The target is a DUF3060 domain-containing protein from Sphingomonas.

Target sequence: MRDVRKLTLMILAPIAAGWAIPAQAQTEFSGAGETSEIHCDGGSVQVEGADNTLVIHGPCKSLSVAGASNRITIALDAQSAIRVEGADNEIRWSAPGKARPKLSVTGAGNRVSRQP

Starting minibinder sequence: RQRKLTKEQKEKAKKKIKEKFDKAKEKLKARLKKKNGNSSSSDQEQQKIIEEMQEMEEVMQRVLDRMDKKDE

All structures and binding effects described here are computed predictions, and none has been measured.

The first candidate combines Q9→H, V59→A, R62→Q and R66→P, and ranks far worse than the starting design, which remains the baseline. Originally, binder V59 rests against target E85, while R62 and R66 form salt bridges to it. The candidate has no reliable docked position. Losing both positive charges could contribute, as could a helix-breaking proline, but the effects cannot be separated.

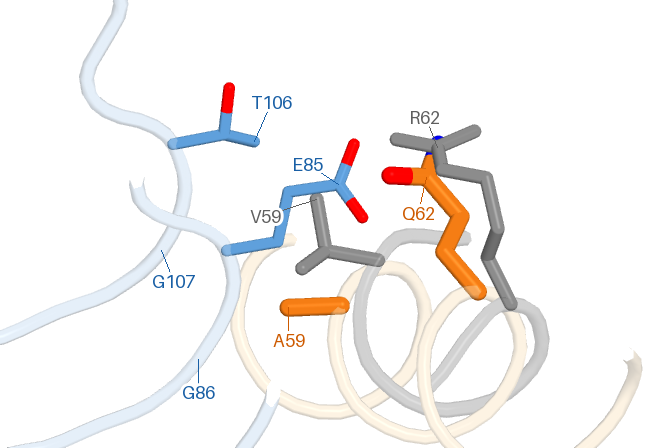
V59→A and R62→Q near target E85, G86, T106 and G107, with old side chains in gray, new ones in orange and target residues in blue. Dashes in these pictures mark polar contacts in a single prediction; the description keeps to bonds found in a majority of the models.

L5→H alone is predicted to be harmful. The leucine, in the binder's N-terminal loop, lies across target S30 and G31, whereas histidine keeps only S30. The binder shifts, giving its K20 a salt bridge to target D51 but pulling its I17 off G67 and A68. A polar ring probably suits this patch less than a flexible, nonpolar chain.

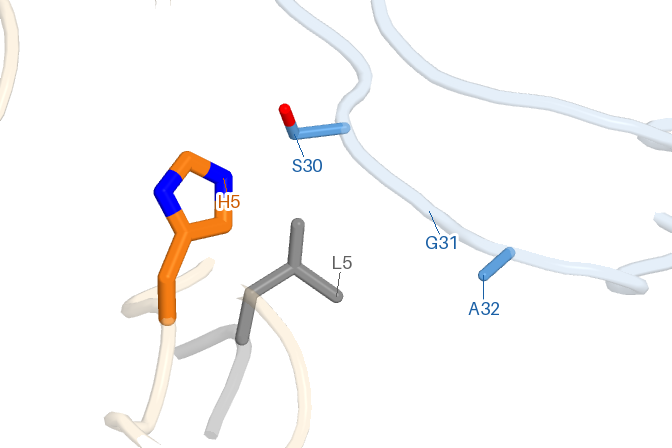
L5→H beside target S30, G31 and A32.

With L5→F, A13→E, K20→R and K70→R, predicted affinity falls sharply. No dependable pose emerges to show what becomes of the contacts of binder L5, or of the salt bridge from K20 to target D88. One suspect is the glutamate, which puts a larger, charged group where binder A13 skims target G31, A32, G49 and A50.

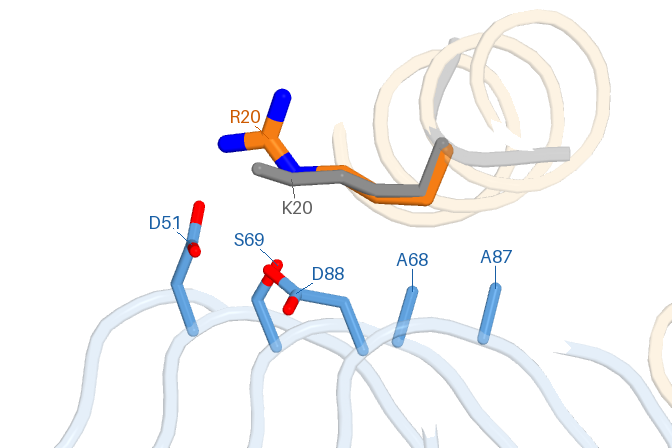
K20→R, overlaid on the baseline pose, near target D51, A68, S69, A87 and D88.

The calculation strongly disfavors Q2→A, I17→K, R62→Y and R66→E together, and cannot place this candidate with confidence. Lysine brings a charge to where binder I17 covers target G67 and A68. Both arginine salt bridges to target E85 are also forfeited, with a like charge introduced at binder position 66. Either change could be costly.

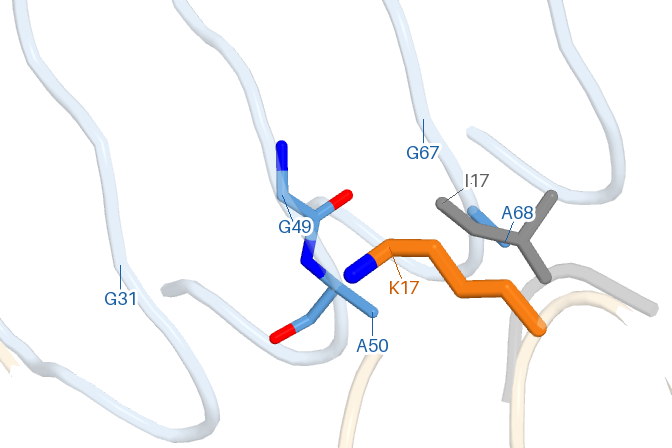
I17→K, overlaid on the baseline pose, near target G31, G49, A50, G67 and A68.

A candidate carrying L5→S, I17→Y and F21→V ranks far worse. It alters the binder's nonpolar cover over target S30 and G31, G67 and A68, and G86 and A87, respectively. Its docking is uncertain, but shrinking the outer side chains while enlarging the middle one plausibly spoils the fit.

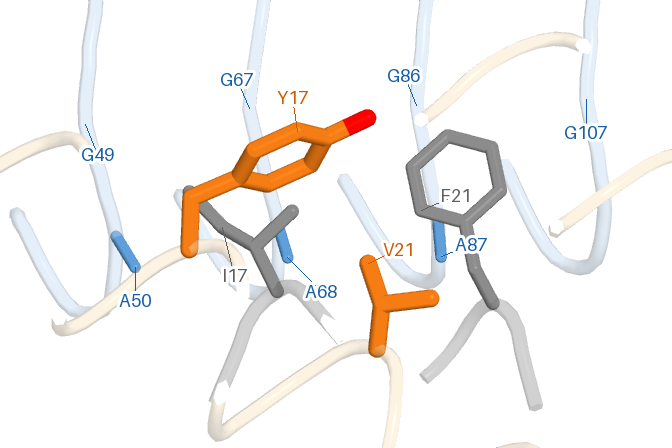
I17→Y and F21→V near target G49, A50, G67, A68, G86, A87 and G107.

Predicted affinity falls with F21→L on its own. The phenylalanine, on the binder's first helix, lies on target G86 and A87, and the leucine version yields no trustworthy pose. Glycine leaves the backbone of a strand exposed, and a broad ring may cover it better than a smaller, branched chain.

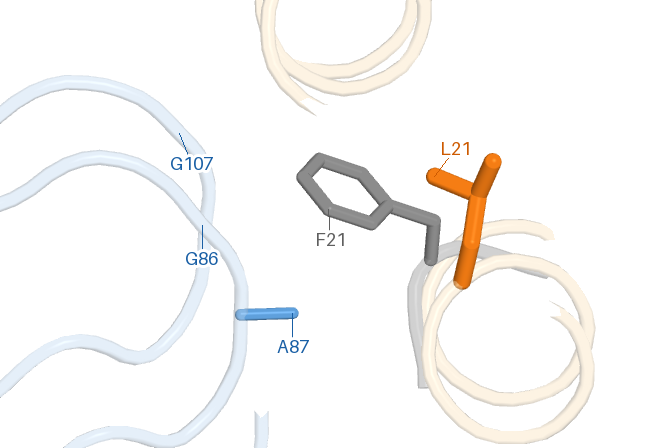
F21→L beside target G86, A87 and G107.

A24→H is predicted to be helpful and becomes the baseline. The alanine only grazes target A108, while histidine lies against both A108 and D88 and hydrogen-bonds to D88. The gain likely comes from reaching these target loops with a ring that offers both packing surface and a polar partner for aspartate.

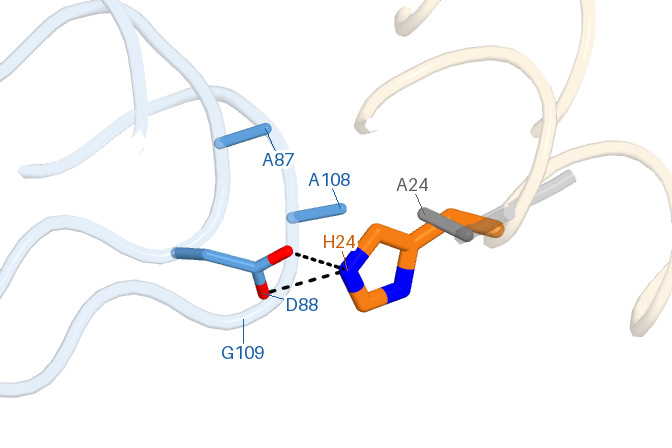
A24→H near target A87, D88, A108 and G109.

The combination of R1→N, Q2→N, L5→M and V63→I ranks better and is carried forward. Binder N2 hydrogen-bonds to the backbone of target E28, which the glutamine only brushed. M5 preserves the packing on target S30 and G31, I63 preserves that on A66 and E85, and binder M67 gains contact with E48. Firmer anchoring of the N-terminal loop may help, though no replacement can be credited individually.

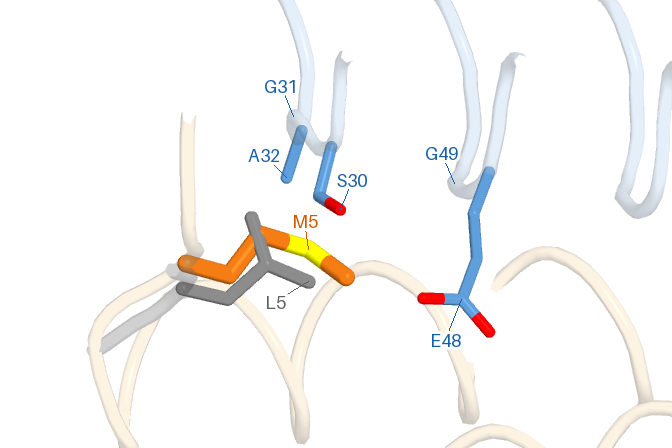
L5→M near target S30, G31, A32, E48 and G49.

Predicted affinity rises again with K16→I, V59→T and D71→P, and all three enter the baseline. Binder I16 still lies on target A50 and D51 but gives up the lysine's salt bridge to D51, which therefore seems dispensable. T59, on the second helix, settles against target E85 and T106, where its hydroxyl may suit the polar surroundings; valine made only glancing contacts. P71 has no lasting contact, and each replacement's share is unknown.

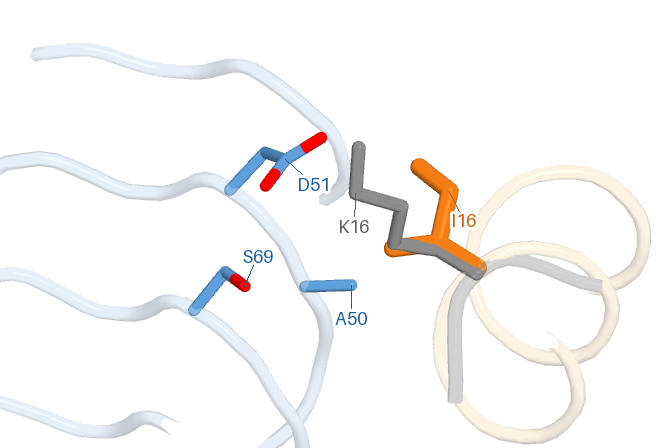
K16→I beside target A50, D51 and S69.

S40→D is predicted to be harmless but brings no gain, so the baseline stands. Neither residue engages the target from this binder loop, which probably explains the indifference.

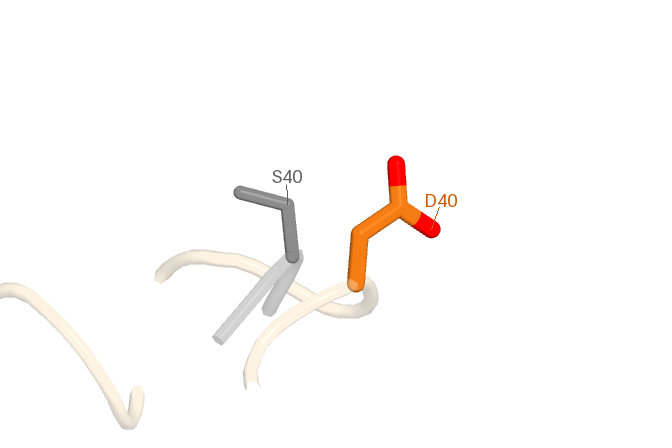
S40→D, with no target residue near enough to be drawn.

Together, K12→I, K20→L and K70→R are heavily disfavored by the calculation. The binder docks differently: its residue 12 moves from target A32 to A108, and residue 20 from A68 to G67 and G86. Residue 70 trades a salt bridge with target E48 for one with D88 and approaches the like charge of target R71. The lysines may help set the binder's orientation, although none is tested alone.

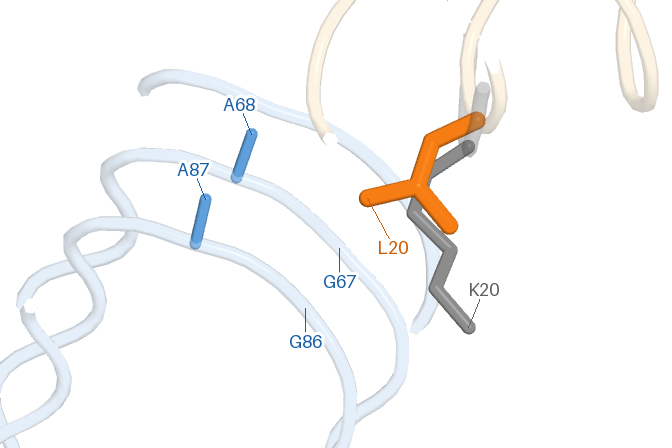
K20→L near target G67, A68, G86 and A87, with the baseline binder overlaid on the new pose.

R3→N, I17→V and R62→Y leave predicted affinity about level and are not retained. Binder V17 covers target G67 and A68 as isoleucine does, and Y62 leans on target E85 without the former salt bridge. The binder's N-terminal loop exchanges its hydrogen bonds with target E28 for bonds with S30, suggesting that it can grip this strand in more than one way.

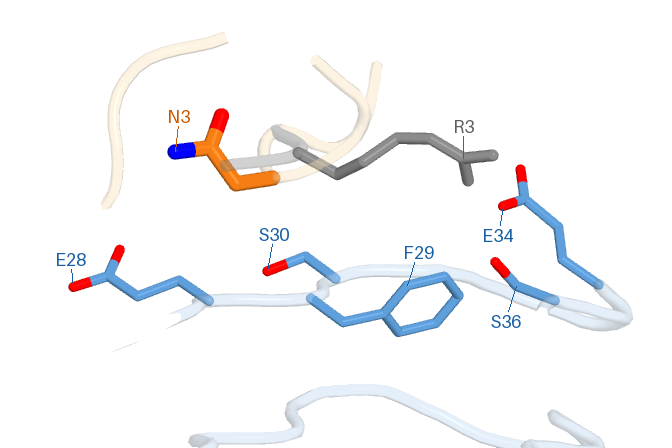
R3→N near target E28, F29, S30, E34 and S36.

The candidate with E52→K, M56→L and R62→Y also ranks about even with the baseline, which is kept. Binder K52 gains a hydrogen bond to the backbone of target G107, and L56 touches G107 as well as the methionine's partner, A108. Y62 again substitutes packing for the salt bridge to target E85. These changes may offset one another, or each may matter little.

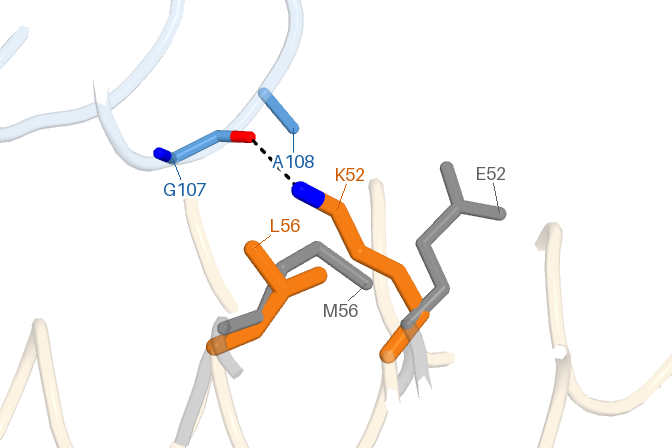
M56→L and E52→K beside target G107 and A108.

For I17→V, M56→L and E57→K, the calculation shows no real preference, and the baseline is unchanged. Binder V17 holds target G67 and A68, L56 touches G107 instead of A108, and position 57 stays clear of the target. Modest changes among aliphatic side chains appear tolerable at these sites.

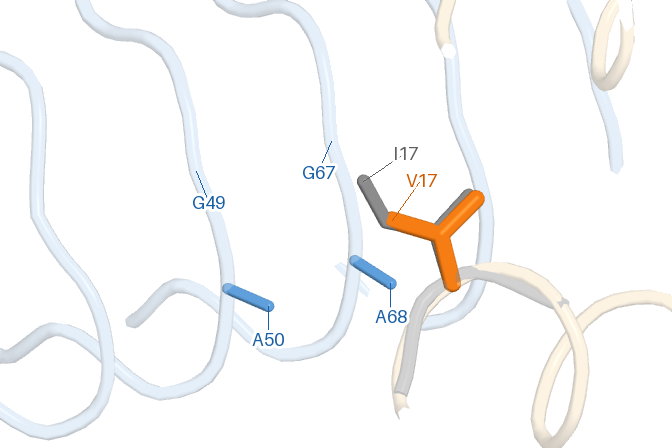
I17→V near target G49, A50, G67 and A68.

N2→L, M5→I, A13→V and I17→V are predicted to be harmless as a set, but are not adopted. Binder L2 loses the hydrogen bond to target E28 and I5 loses contact with G31, while V13 extends the alanine's packing from G49 to A32 and A50. V17 keeps its partners. Binder R66 and K70 gain polar contacts as I63 and M67 lose packing, so the changes may roughly cancel.

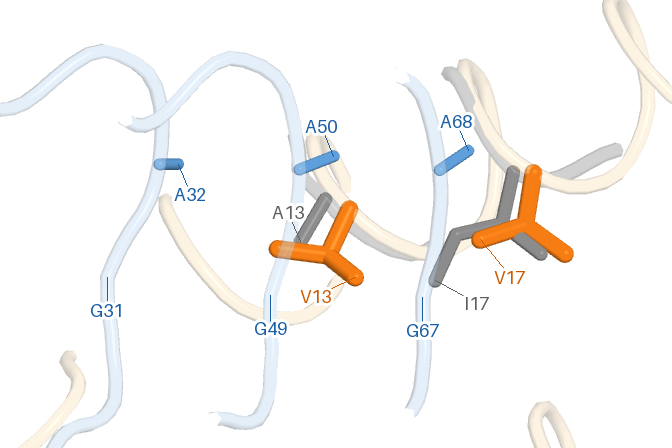
A13→V and I17→V near target G31, A32, G49, A50, G67 and A68.

F21→L, now made on the current baseline, again ranks worse. Here the leucine can be seen to keep target A87 while losing G86, supporting the inference that the ring is valuable for covering the glycine.

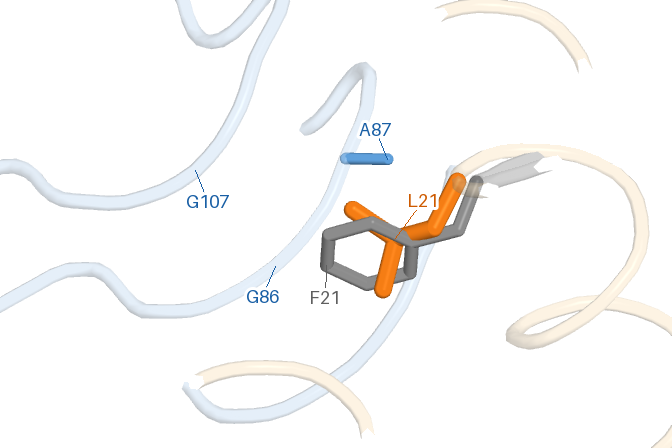
F21→L next to target G86, A87 and G107.

Predicted affinity barely moves with N1→T, N2→D and R3→N, and the baseline stays. Binder T1 remains peripheral, and D2 replaces a hydrogen bond to target E28 with a like charge beside it. N3 keeps the contact with target F29 and moves its hydrogen bonding from E28 to S30, which may compensate.

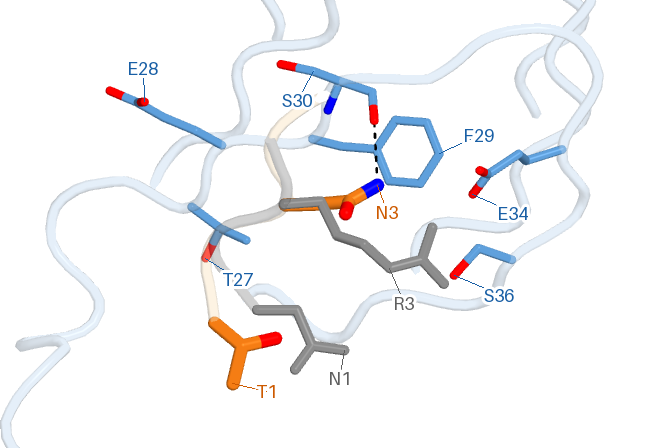
R3→N and N1→T near target T27, E28, F29, S30, E34 and S36.

The set N1→F, R3→Y, K23→L and H24→W is disfavored by the calculation. Binder F1 and Y3 add backbone pairing with target E28 and S30, respectively, and W24 keeps the histidine's contacts while reaching G109. L23, however, loses the lysine's salt bridge to target D88. That loss is a plausible cause, though it is not isolated, and the added contacts do not rescue the ranking.

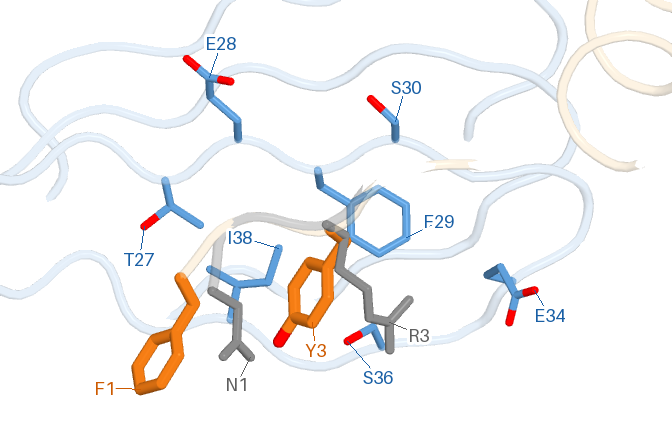
R3→Y and N1→F near target T27, E28, F29, S30, E34, S36 and I38.

The best design overall carries R1→N, Q2→N, L5→M, K16→I, A24→H, V59→T, V63→I and D71→P. It ranks far better than the start, and its interface is predicted with confidence.

Final sequence: NNRKMTKEQKEKAKKIIKEKFDKHKEKLKARLKKKNGNSSSSDQEQQKIIEEMQEMEETMQRILDRMDKKPE

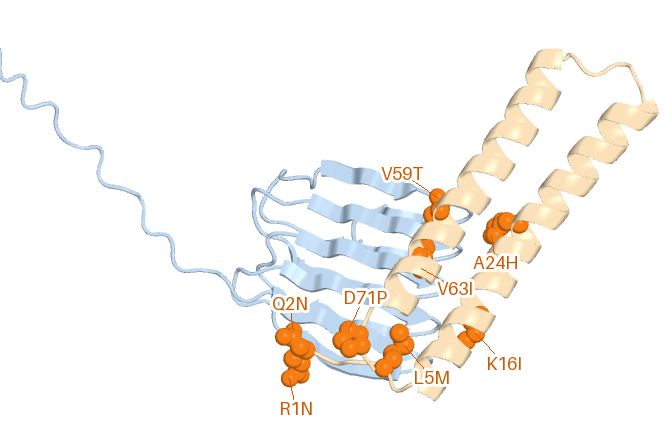
The final complex, with the target in pale blue, the binder in pale orange and side chains that differ from the start as orange spheres.

The predictions favor a binder that covers the target's glycine- and alanine-rich strands with nonpolar side chains and meets the surrounding acidic residues with polar or positive ones. The clearest preferences, each from single replacements, are for binder F21 over target G86 and A87, and H24 against target D88 and A108. Aliphatic residues suit the rest of the cover: methionine, leucine or isoleucine at binder position 5, alanine or valine at 13, isoleucine at 16, isoleucine or valine at 17 and 63, and methionine or leucine at 56.

Around this core, the favored design pairs binder K23 with target D88, R62 and R66 with E85, and K70 with E48, although position 62 accepts tyrosine. Binder T59 rests on target E85 and T106, and the N-terminal loop hydrogen-bonds along the strand from E28 to S30, with some freedom of sequence.

The calculations argue against histidine at binder position 5 and leucine at 21. More tentatively, since the evidence comes from combined replacements, they discourage charge at 13 or 17, a bulky ring at 17, and the loss of K20, K23 or R66.